Client: The target is the flagellar assembly protein FlaA from Leptospira: MNLKKITICLGFILSFSSLLSLPRPHNPDELGSVQILRSALAMDNHYLLYLVEDFEGERPWDFYRVDSFLAQTQFAASIAKSEAFQEETKLIRESGYPNLENQTSFLLQSYVENPRLDHWEIRPKEPILLPLGMPIQGILWVYSEGHHINLSMGLSQKKSKDLYFDLGTLNFVGWRRLEFRINLPRENTRLIQSMSFPISFASFRLKSLASQKKGEFHLYFDNLCFVIDKRTFSYPGSEVNDTWGNKR

The starting nanobody, numbered sequentially along its chain, is: QVQLQESGGGLVQPGGSLRLSCAASGFTVRVSEMSWVRQAPGEGREWVSVITSHSGYTYYVDSVKGRFTIARDNVKNTLYLLMDSLKSDDTAVYYCAKAHLDYDNDIYYYWGQGTQVTVSS

The predicted pose of the binder on its target:
């Protein structure tokens, strides 16, 4: 019996169908998406909702414009968020994070000098290890002020090139729940299944579009999560040699 | 900089309980992948338990499942291993470890001095 496949398909199909036929006075699609995720997690215990980063200021991050010094970060008091954000925060708490506070968001500040060329890297000082398993979906909350800037997110794995996934253009105003599907190449899935090479979160990237105006811009990020499929993967207790504290 | 100090080991009878502690400094336990690793006399190291960043996932080696619990106190910046129903096969030096992943995607670990656990009648 394969209830997981049926549950996932029905959940996503029903969500899109239901929401497309109604007026959308604010973020109704986002609340619906959170409820679909809640249902999927409740119906199938093969999935893990993993909080990668809550941006409460404990992990150091770098933000820089490539070949430039002019980018700043801070963990700032959170700007008020939607009912959908509150509902997902509740879901994250229920998924193993009961002490999630959401007091701060990650403020990113820079400016655009050349709209055609400017791009940025946003990364933790140390890549963030994901649990063993297959990441199938990523979720990030972003506050924007209508920027013509594209956001992507990168995953890393040893012996493989980084893979970047497009989260879209940040040309909206206010908080939005960005979600994206992860379809790893077959060769990457073989590395996970046959070897102890877990996947890590590497970075976000911003790319200015030619239509972006010059000048300062601000973004806020909050609650980076992945949905992990835990089937067939186990932690590799004996695969790594005794190279503790050594690089190479 | 990164320092790990284990404590709470000792001599205990089979079926007994212990709580190991690992006081951490130079980094934040809550946002790190932390592990307990043990080494019995004349043997290699064995990964006992892992707790991921933000504590969303835990791992246990099969021989300790249901008996051991990994936990942490984010206020004290301390990792714990709660050990129940101890067996003579659990006799080992227990180390606390912190995962470090660098920009070249190499993984290595910081560890402390260890604490001795001896289970004997």
């Amino acid at each position: 019996m394969n209830l997981k496949k049926i549950t996932i398909c029905l959940g996503f199909i029903l969500s899109f169908s239901s929401l497309l036929s109604l007026p959308r006075p604010h973020n109704p699609d986002e609340l619906g998406s959170v409820q679909i995720l809640r249902s999927a997690l409740a119906m199938d215990n093969h999935y893990l909702l993993y909080l990668v980063e809550d941006f409460e200021g404990e992990r150091p991050w770098d933000f820089y414009r490539v070949d430039s010094f002019l980018a700043q970060t801070q963990f700032a008091a959170s700007i008020a968020k939607s009912e959908a954000f509150q509902e997902e925060t509740k879901l994250i708490r229920e998924s193993g994070y009961p002490n999630l506070e959401n007091q701060t968001s990650f403020l990113l500040q820079s400016y655009v000098e050349n709209p055609r060329l400017d791009h940025w890297e946003i990364r933790p000082k140390e890549p963030i290890l994901l649990p063993l398993g297959m990441p199938i979906q990523g979720i990030l909350w972003v506050y924007s002020e209508g920027h013509h800037i594209n956001l992507s997110m990168g995953l890393s794995q040893k012996k493989s090139k980084d893979l970047y996934f497009d989260l879209g253009t940040l040309n909206f105003v206010g908080w939005r729940r960005l979600e994206f599907r992860i379809n790893l190449p077959r060769e990457n899935t073989r590395l996970i299944q046959s070897m102890s090479f877990p996947i890590s979160f590497a970075s976000f990237r911003l790319k200015s579009l030619a239509s972006q105006k010059k000048g300062e811009f601000h973004l806020y990020f909050d609650n980076l999560c992945f949905v992990i499929d835990k089937r067939t993967f186990s932690y590799p207790g004996s695969e790594v040699n005794d190279t503790w504290g050594n690089k190479r | 900089q990164v320092q790990l100090q284990e404590s709470g080991g000792g001599l205990v009878q089979p079926g007994g309980s212990l709580r190991l502690s690992c006081a951490a400094s130079g980094f934040t336990v809550r946002v790190s992948e932390m592990s307990w690793v043990r080494q019995a006399p004349g043997e290699g190291r064995e990964w006992v338990s892992v707790i991921t960043s933000h504590s969303g996932y835990t791992y246990y080696v099969d021989s300790v499942k249901g008996r051991f619990t990994i936990a942490r106190d984010n206020v004290k910046n301390t990792l714990y291993l709660l050990m129940d129903s101890l067996k003579s096969d659990d006799t080992a030096v227990y180390y606390c470890a912190k995962a470090h992943l660098d920009y070249d995607n190499d993984i290595y670990y910081y560890w402390g001095q260890g604490t001795q656990v001896t289970v004997s009648s």

Consultant: All structures and outcomes here are computed predictions, untested by experiment.

Client: What do Thr28Tyr in the binder's CDR1 and Leu101Val in CDR3 do?

Consultant: They are predicted to be advantageous and carry forward. Tyr28 rests against target Glu58, as threonine does. The shorter Val101 keeps leucine's contacts with target Pro127 and Leu129 and adds a backbone hydrogen bond to Glu126. Either substitution could be responsible.

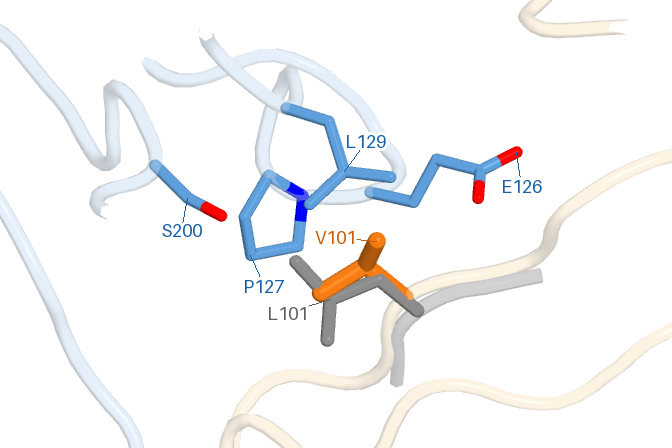
Leu101Val, with the old side chain gray, the new one orange, and target Glu126, Pro127 and Leu129 blue. Only one of the repeated predictions is pictured each time, with dashes for its possible hydrogen bonds; the discussion ignores those that don't recur across predictions.

Client: What about adding Tyr103Arg, Asn105Gly and Ile107Leu in CDR3?

Consultant: This step outperforms in silico, so all three stay. Arg103 retains tyrosine's hydrogen bonds to the target backbone at Pro124 and Ala202, but brings positive charge near target Arg123. Gly105 gives up a hydrogen bond to target Ser156, while Leu107 still meets target Pro198. These contacts don't explain the gain.

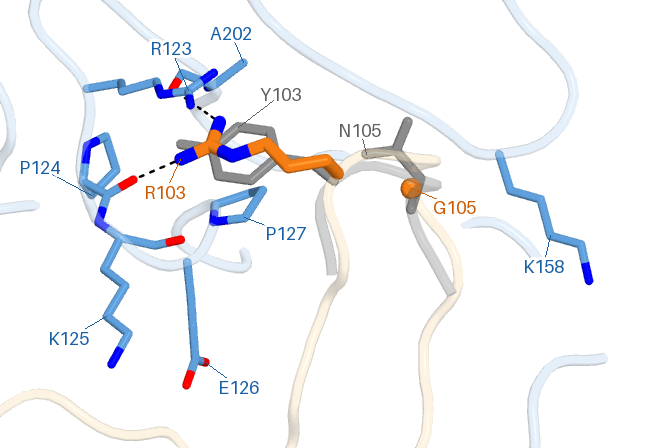
Tyr103Arg and Asn105Gly with target Arg123, Pro124, Lys158 and Ala202.

Client: And the reversions Tyr28Thr and Arg103Tyr?

Consultant: They underperform the best design so far in silico and are dropped. Thr28 only grazes target Glu58. Tyr103 keeps the backbone bonds and removes the like charge beside target Arg123, but that relief brings no net benefit.

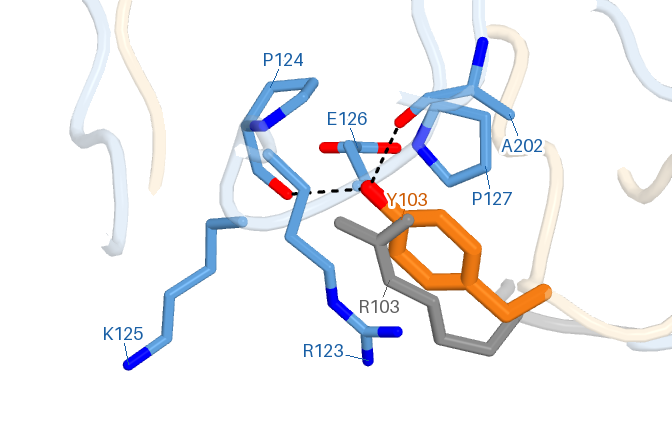
Arg103Tyr with target Arg123, Pro124 and Ala202.

Client: How do Arg30Pro and Glu33Asp in CDR1 fare?

Consultant: They are predicted to be severely damaging. Proline forfeits arginine's salt bridges to target Asp54 and Glu58. Asp33 trades contact with target Leu129 for a hydrogen bond to Tyr235, and the binder shifts. Lost charge pairing is a plausible cause, though not isolated.

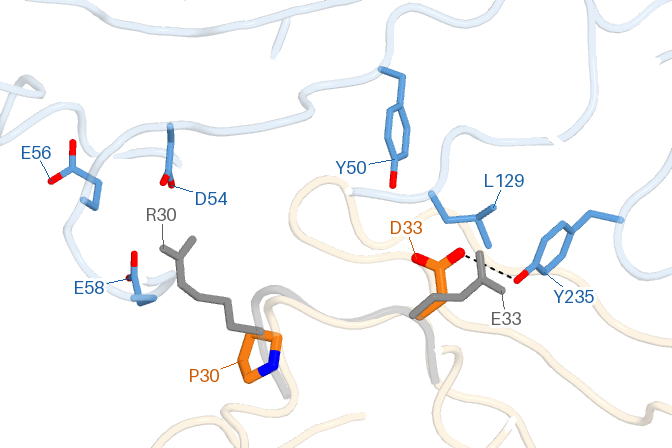
Arg30Pro and Glu33Asp with target Asp54, Glu58, Leu129 and Tyr235.

Client: What about Tyr28Lys, Arg103Gln and, also in CDR3, Tyr109His?

Consultant: They are predicted to be tolerated, with no clear gain, and aren't kept. Lys28 still lies against target Glu58. Gln103 bonds to the target backbone at Lys125 instead of Pro124 and Ala202, and His109, like tyrosine, only skims the target.

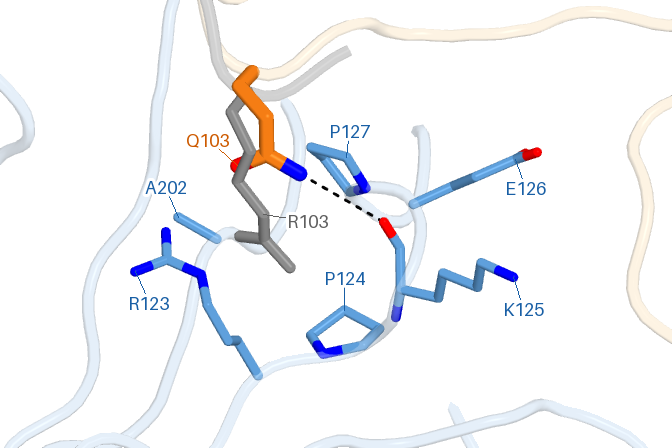
Arg103Gln with target Pro124, Lys125, Pro127 and Ala202.

Client: And Tyr28Arg with His54Glu in CDR2?

Consultant: The pair underperforms in silico. Arg28 gains a salt bridge to target Glu58. However, Glu54 loses histidine's packing against target Leu51 and Glu53 and puts negative charge beside Glu53 and Asp54. That repulsion may outweigh the new bridge.

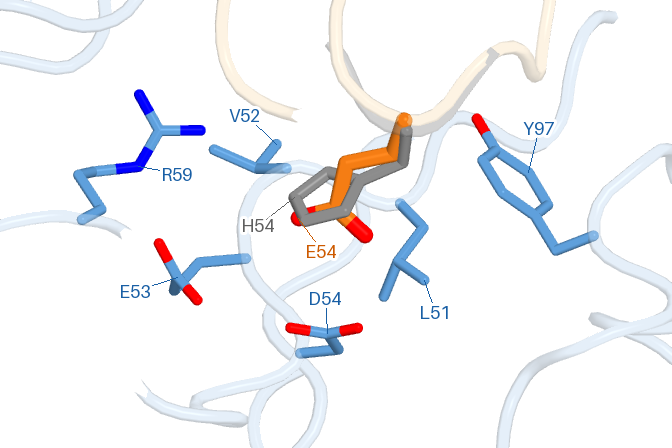
His54Glu with target Leu51, Glu53, Asp54 and Tyr97.

Client: What happens with Val29Ile and Val31Phe in CDR1?

Consultant: This step is predicted to be damaging. Position 29 has no lasting target contact either way. Phe31 still touches target Glu58 and Arg59 but loses the backbone hydrogen bond to Arg59, and binder Arg30 loses its bridge to Glu58. Extra bulk may displace the loop.

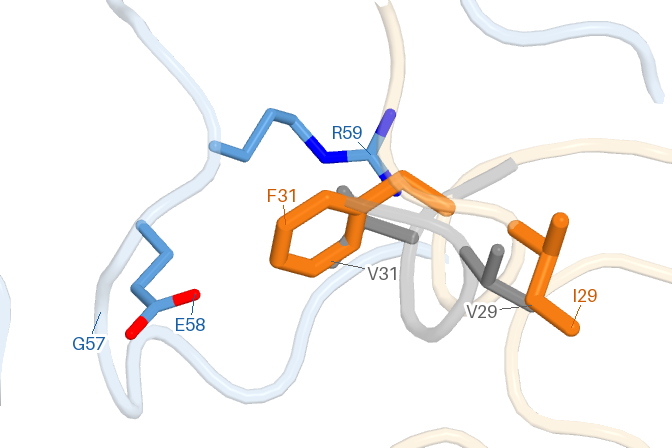
Val31Phe and Val29Ile with target Gly57, Glu58 and Arg59.

Client: How about Ser53Arg and His54Phe in CDR2, with Arg103Lys?

Consultant: They underperform badly in silico. The binder cannot be placed reliably, so its new contacts are unknown. Ser53 hydrogen-bonds to target Arg59, and a long, positive replacement might crowd and repel that partner, but this is conjecture.

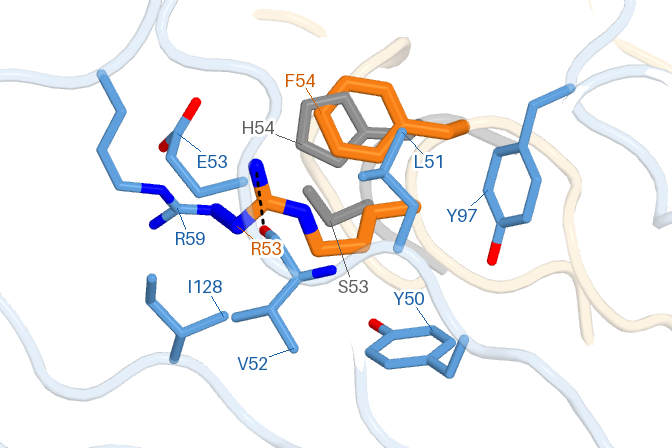
His54Phe and Ser53Arg with target Tyr50, Glu53, Arg59 and Tyr97.

Client: And Thr52Ile in CDR2 with Arg103Thr?

Consultant: Heavy damage is predicted. Ile52 keeps contact with target Tyr50 and adds Pro131. Thr103, however, loses all of arginine's steady contacts, probably because it is too short to reach the target backbone at Pro124 and Ala202.

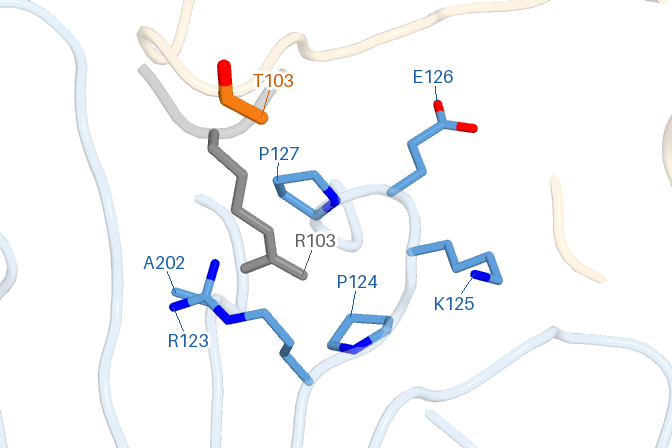
Arg103Thr with target Arg123, Pro124, Pro127 and Ala202.

Client: What if Arg103Tyr comes with Ser55Pro in CDR2?

Consultant: In silico, that underperforms by a wide margin. Tyr103 keeps both backbone bonds, and Pro55 presses on target Tyr97, which serine only brushes. Elsewhere, binder Tyr28 loses its packing against target Glu58. Proline's rigid backbone may distort CDR2, though the contacts leave the cause open.

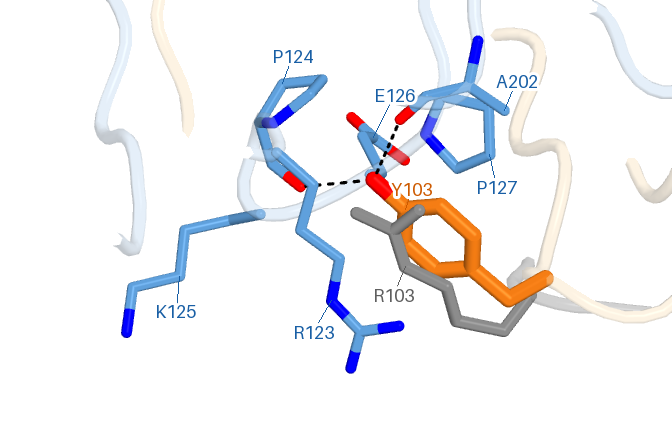
Arg103Tyr with target Pro124, Glu126, Pro127 and Ala202.

Client: What do Val31Ala in CDR1 and Tyr108Met in CDR3 give?

Consultant: The prediction is that they are damaging. Ala31 keeps the backbone bond to target Arg59 but loses valine's packing against Glu58 and Arg59. Met108 settles against target Trp244, whereas tyrosine makes only glancing contacts nearby. The loss at 31 may outweigh this.

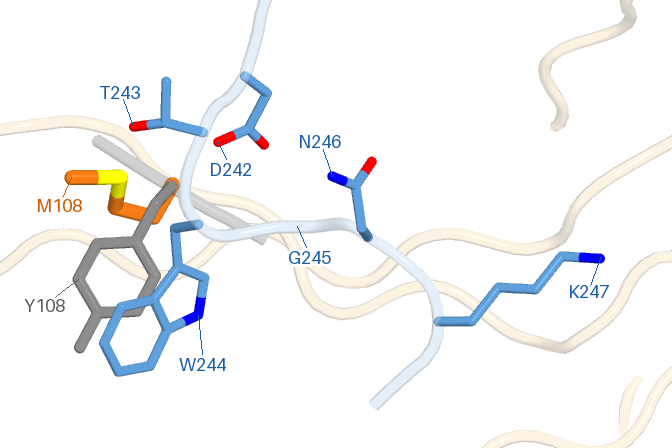
Tyr108Met with target Thr243, Trp244, Asn246 and Lys247.

Client: And Tyr28Asn with Gly105Glu?

Consultant: These substitutions are predicted to be strongly damaging. Asn28 hardly reaches target Glu58. Glu105 makes more contact than glycine, along target Ser156, Gln157 and Lys158, but approaches the negative Asp162. Lost packing and repulsion could both contribute.

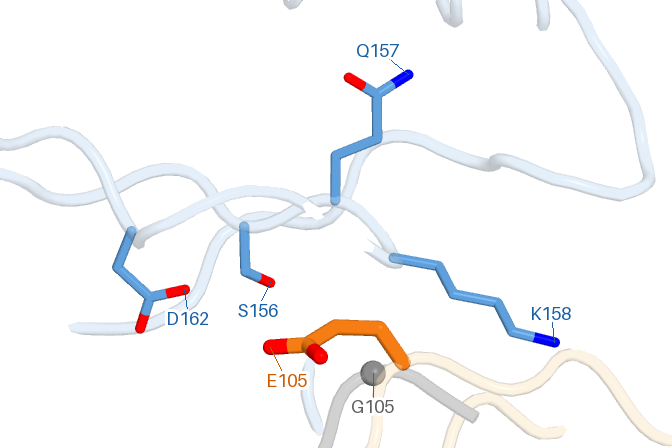
Gly105Glu with target Ser156, Gln157, Lys158 and Asp162.

Client: How does Gly56Gln in CDR2 do with Arg103Leu?

Consultant: The combination underperforms in silico. Gln56, like glycine, makes only faint contact. Leu103 still touches target Pro127, but its nonpolar side chain cannot replace arginine's hydrogen bonds. The binder shifts, and its Thr52 leaves target Tyr50.

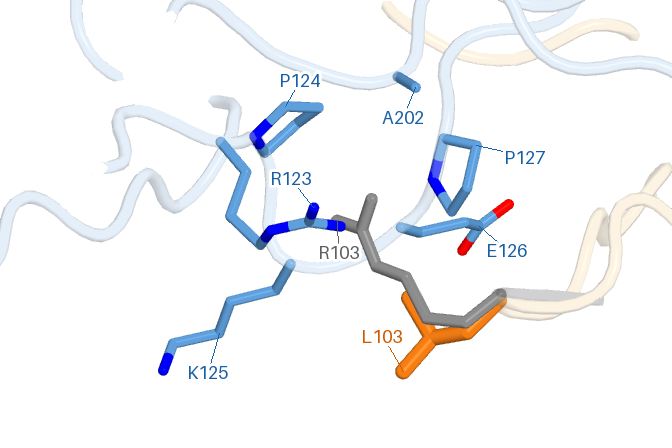
Arg103Leu with target Pro124, Pro127 and Ala202.

Client: What about His54Leu in CDR2 and Asp102Trp in CDR3?

Consultant: They outperform the best design so far in silico and are kept. Leu54 preserves histidine's contacts with target Leu51, Glu53 and Tyr97 and adds Asp54, bringing no charge to this acidic patch. Asp102 merely brushes target Pro127, whereas Trp102 lies against target Arg248, a pairing that generally suits aromatic rings. Neither substitution can take sole credit.

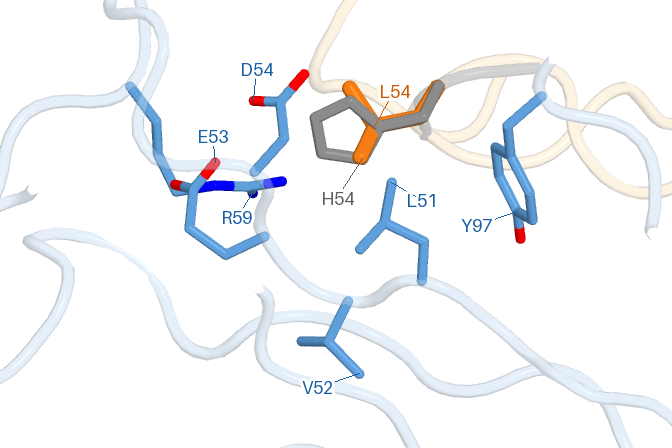
His54Leu with target Leu51, Glu53, Asp54 and Tyr97.

Client: Which design is best overall?

Consultant: The one carrying Thr28Tyr, His54Leu, Leu101Val, Asp102Trp, Tyr103Arg, Asn105Gly and Ile107Leu. It far outperforms the start in silico, with a confidently modelled interface: QVQLQESGGGLVQPGGSLRLSCAASGFYVRVSEMSWVRQAPGEGREWVSVITSLSGYTYYVDSVKGRFTIARDNVKNTLYLLMDSLKSDDTAVYYCAKAHVWRDGDLYYYWGQGTQVTVSS

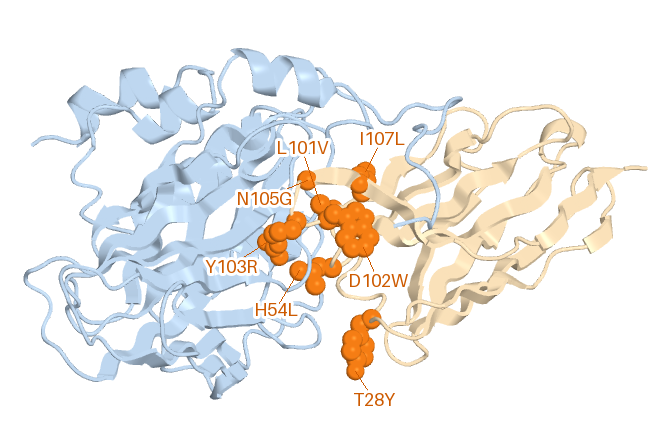
The final complex, with the target pale blue, the binder pale orange and the changed side chains as orange spheres.

Client: What does this target want from a binder?

Consultant: Substitutions come in groups, so individual preferences are inferred. In CDR1, the predictions favor Arg30 pairing with target Asp54 and Glu58, a side chain at 28 large enough to lie against Glu58, and a mid-sized valine at 31. In CDR2, they favor a small, polar Ser53 facing target Arg59 and an uncharged leucine at 54.

In CDR3, they favor a compact Val101 on target Pro127 and Leu129, an aromatic 102 beside target Arg248, and a long hydrogen-bond donor at 103 reaching the target backbone. Binder Lys98 bridges to target Glu126, and binder Asp106 to target Lys158 and Arg248, while framework Val37, Trp47 and Trp111 gather around target Trp244, though no step varies these.

The predictions argue against acidic residues at binder positions 54 and 105, proline at 30 or 55, a bulky positive residue at 53, and a short or nonpolar one at 103.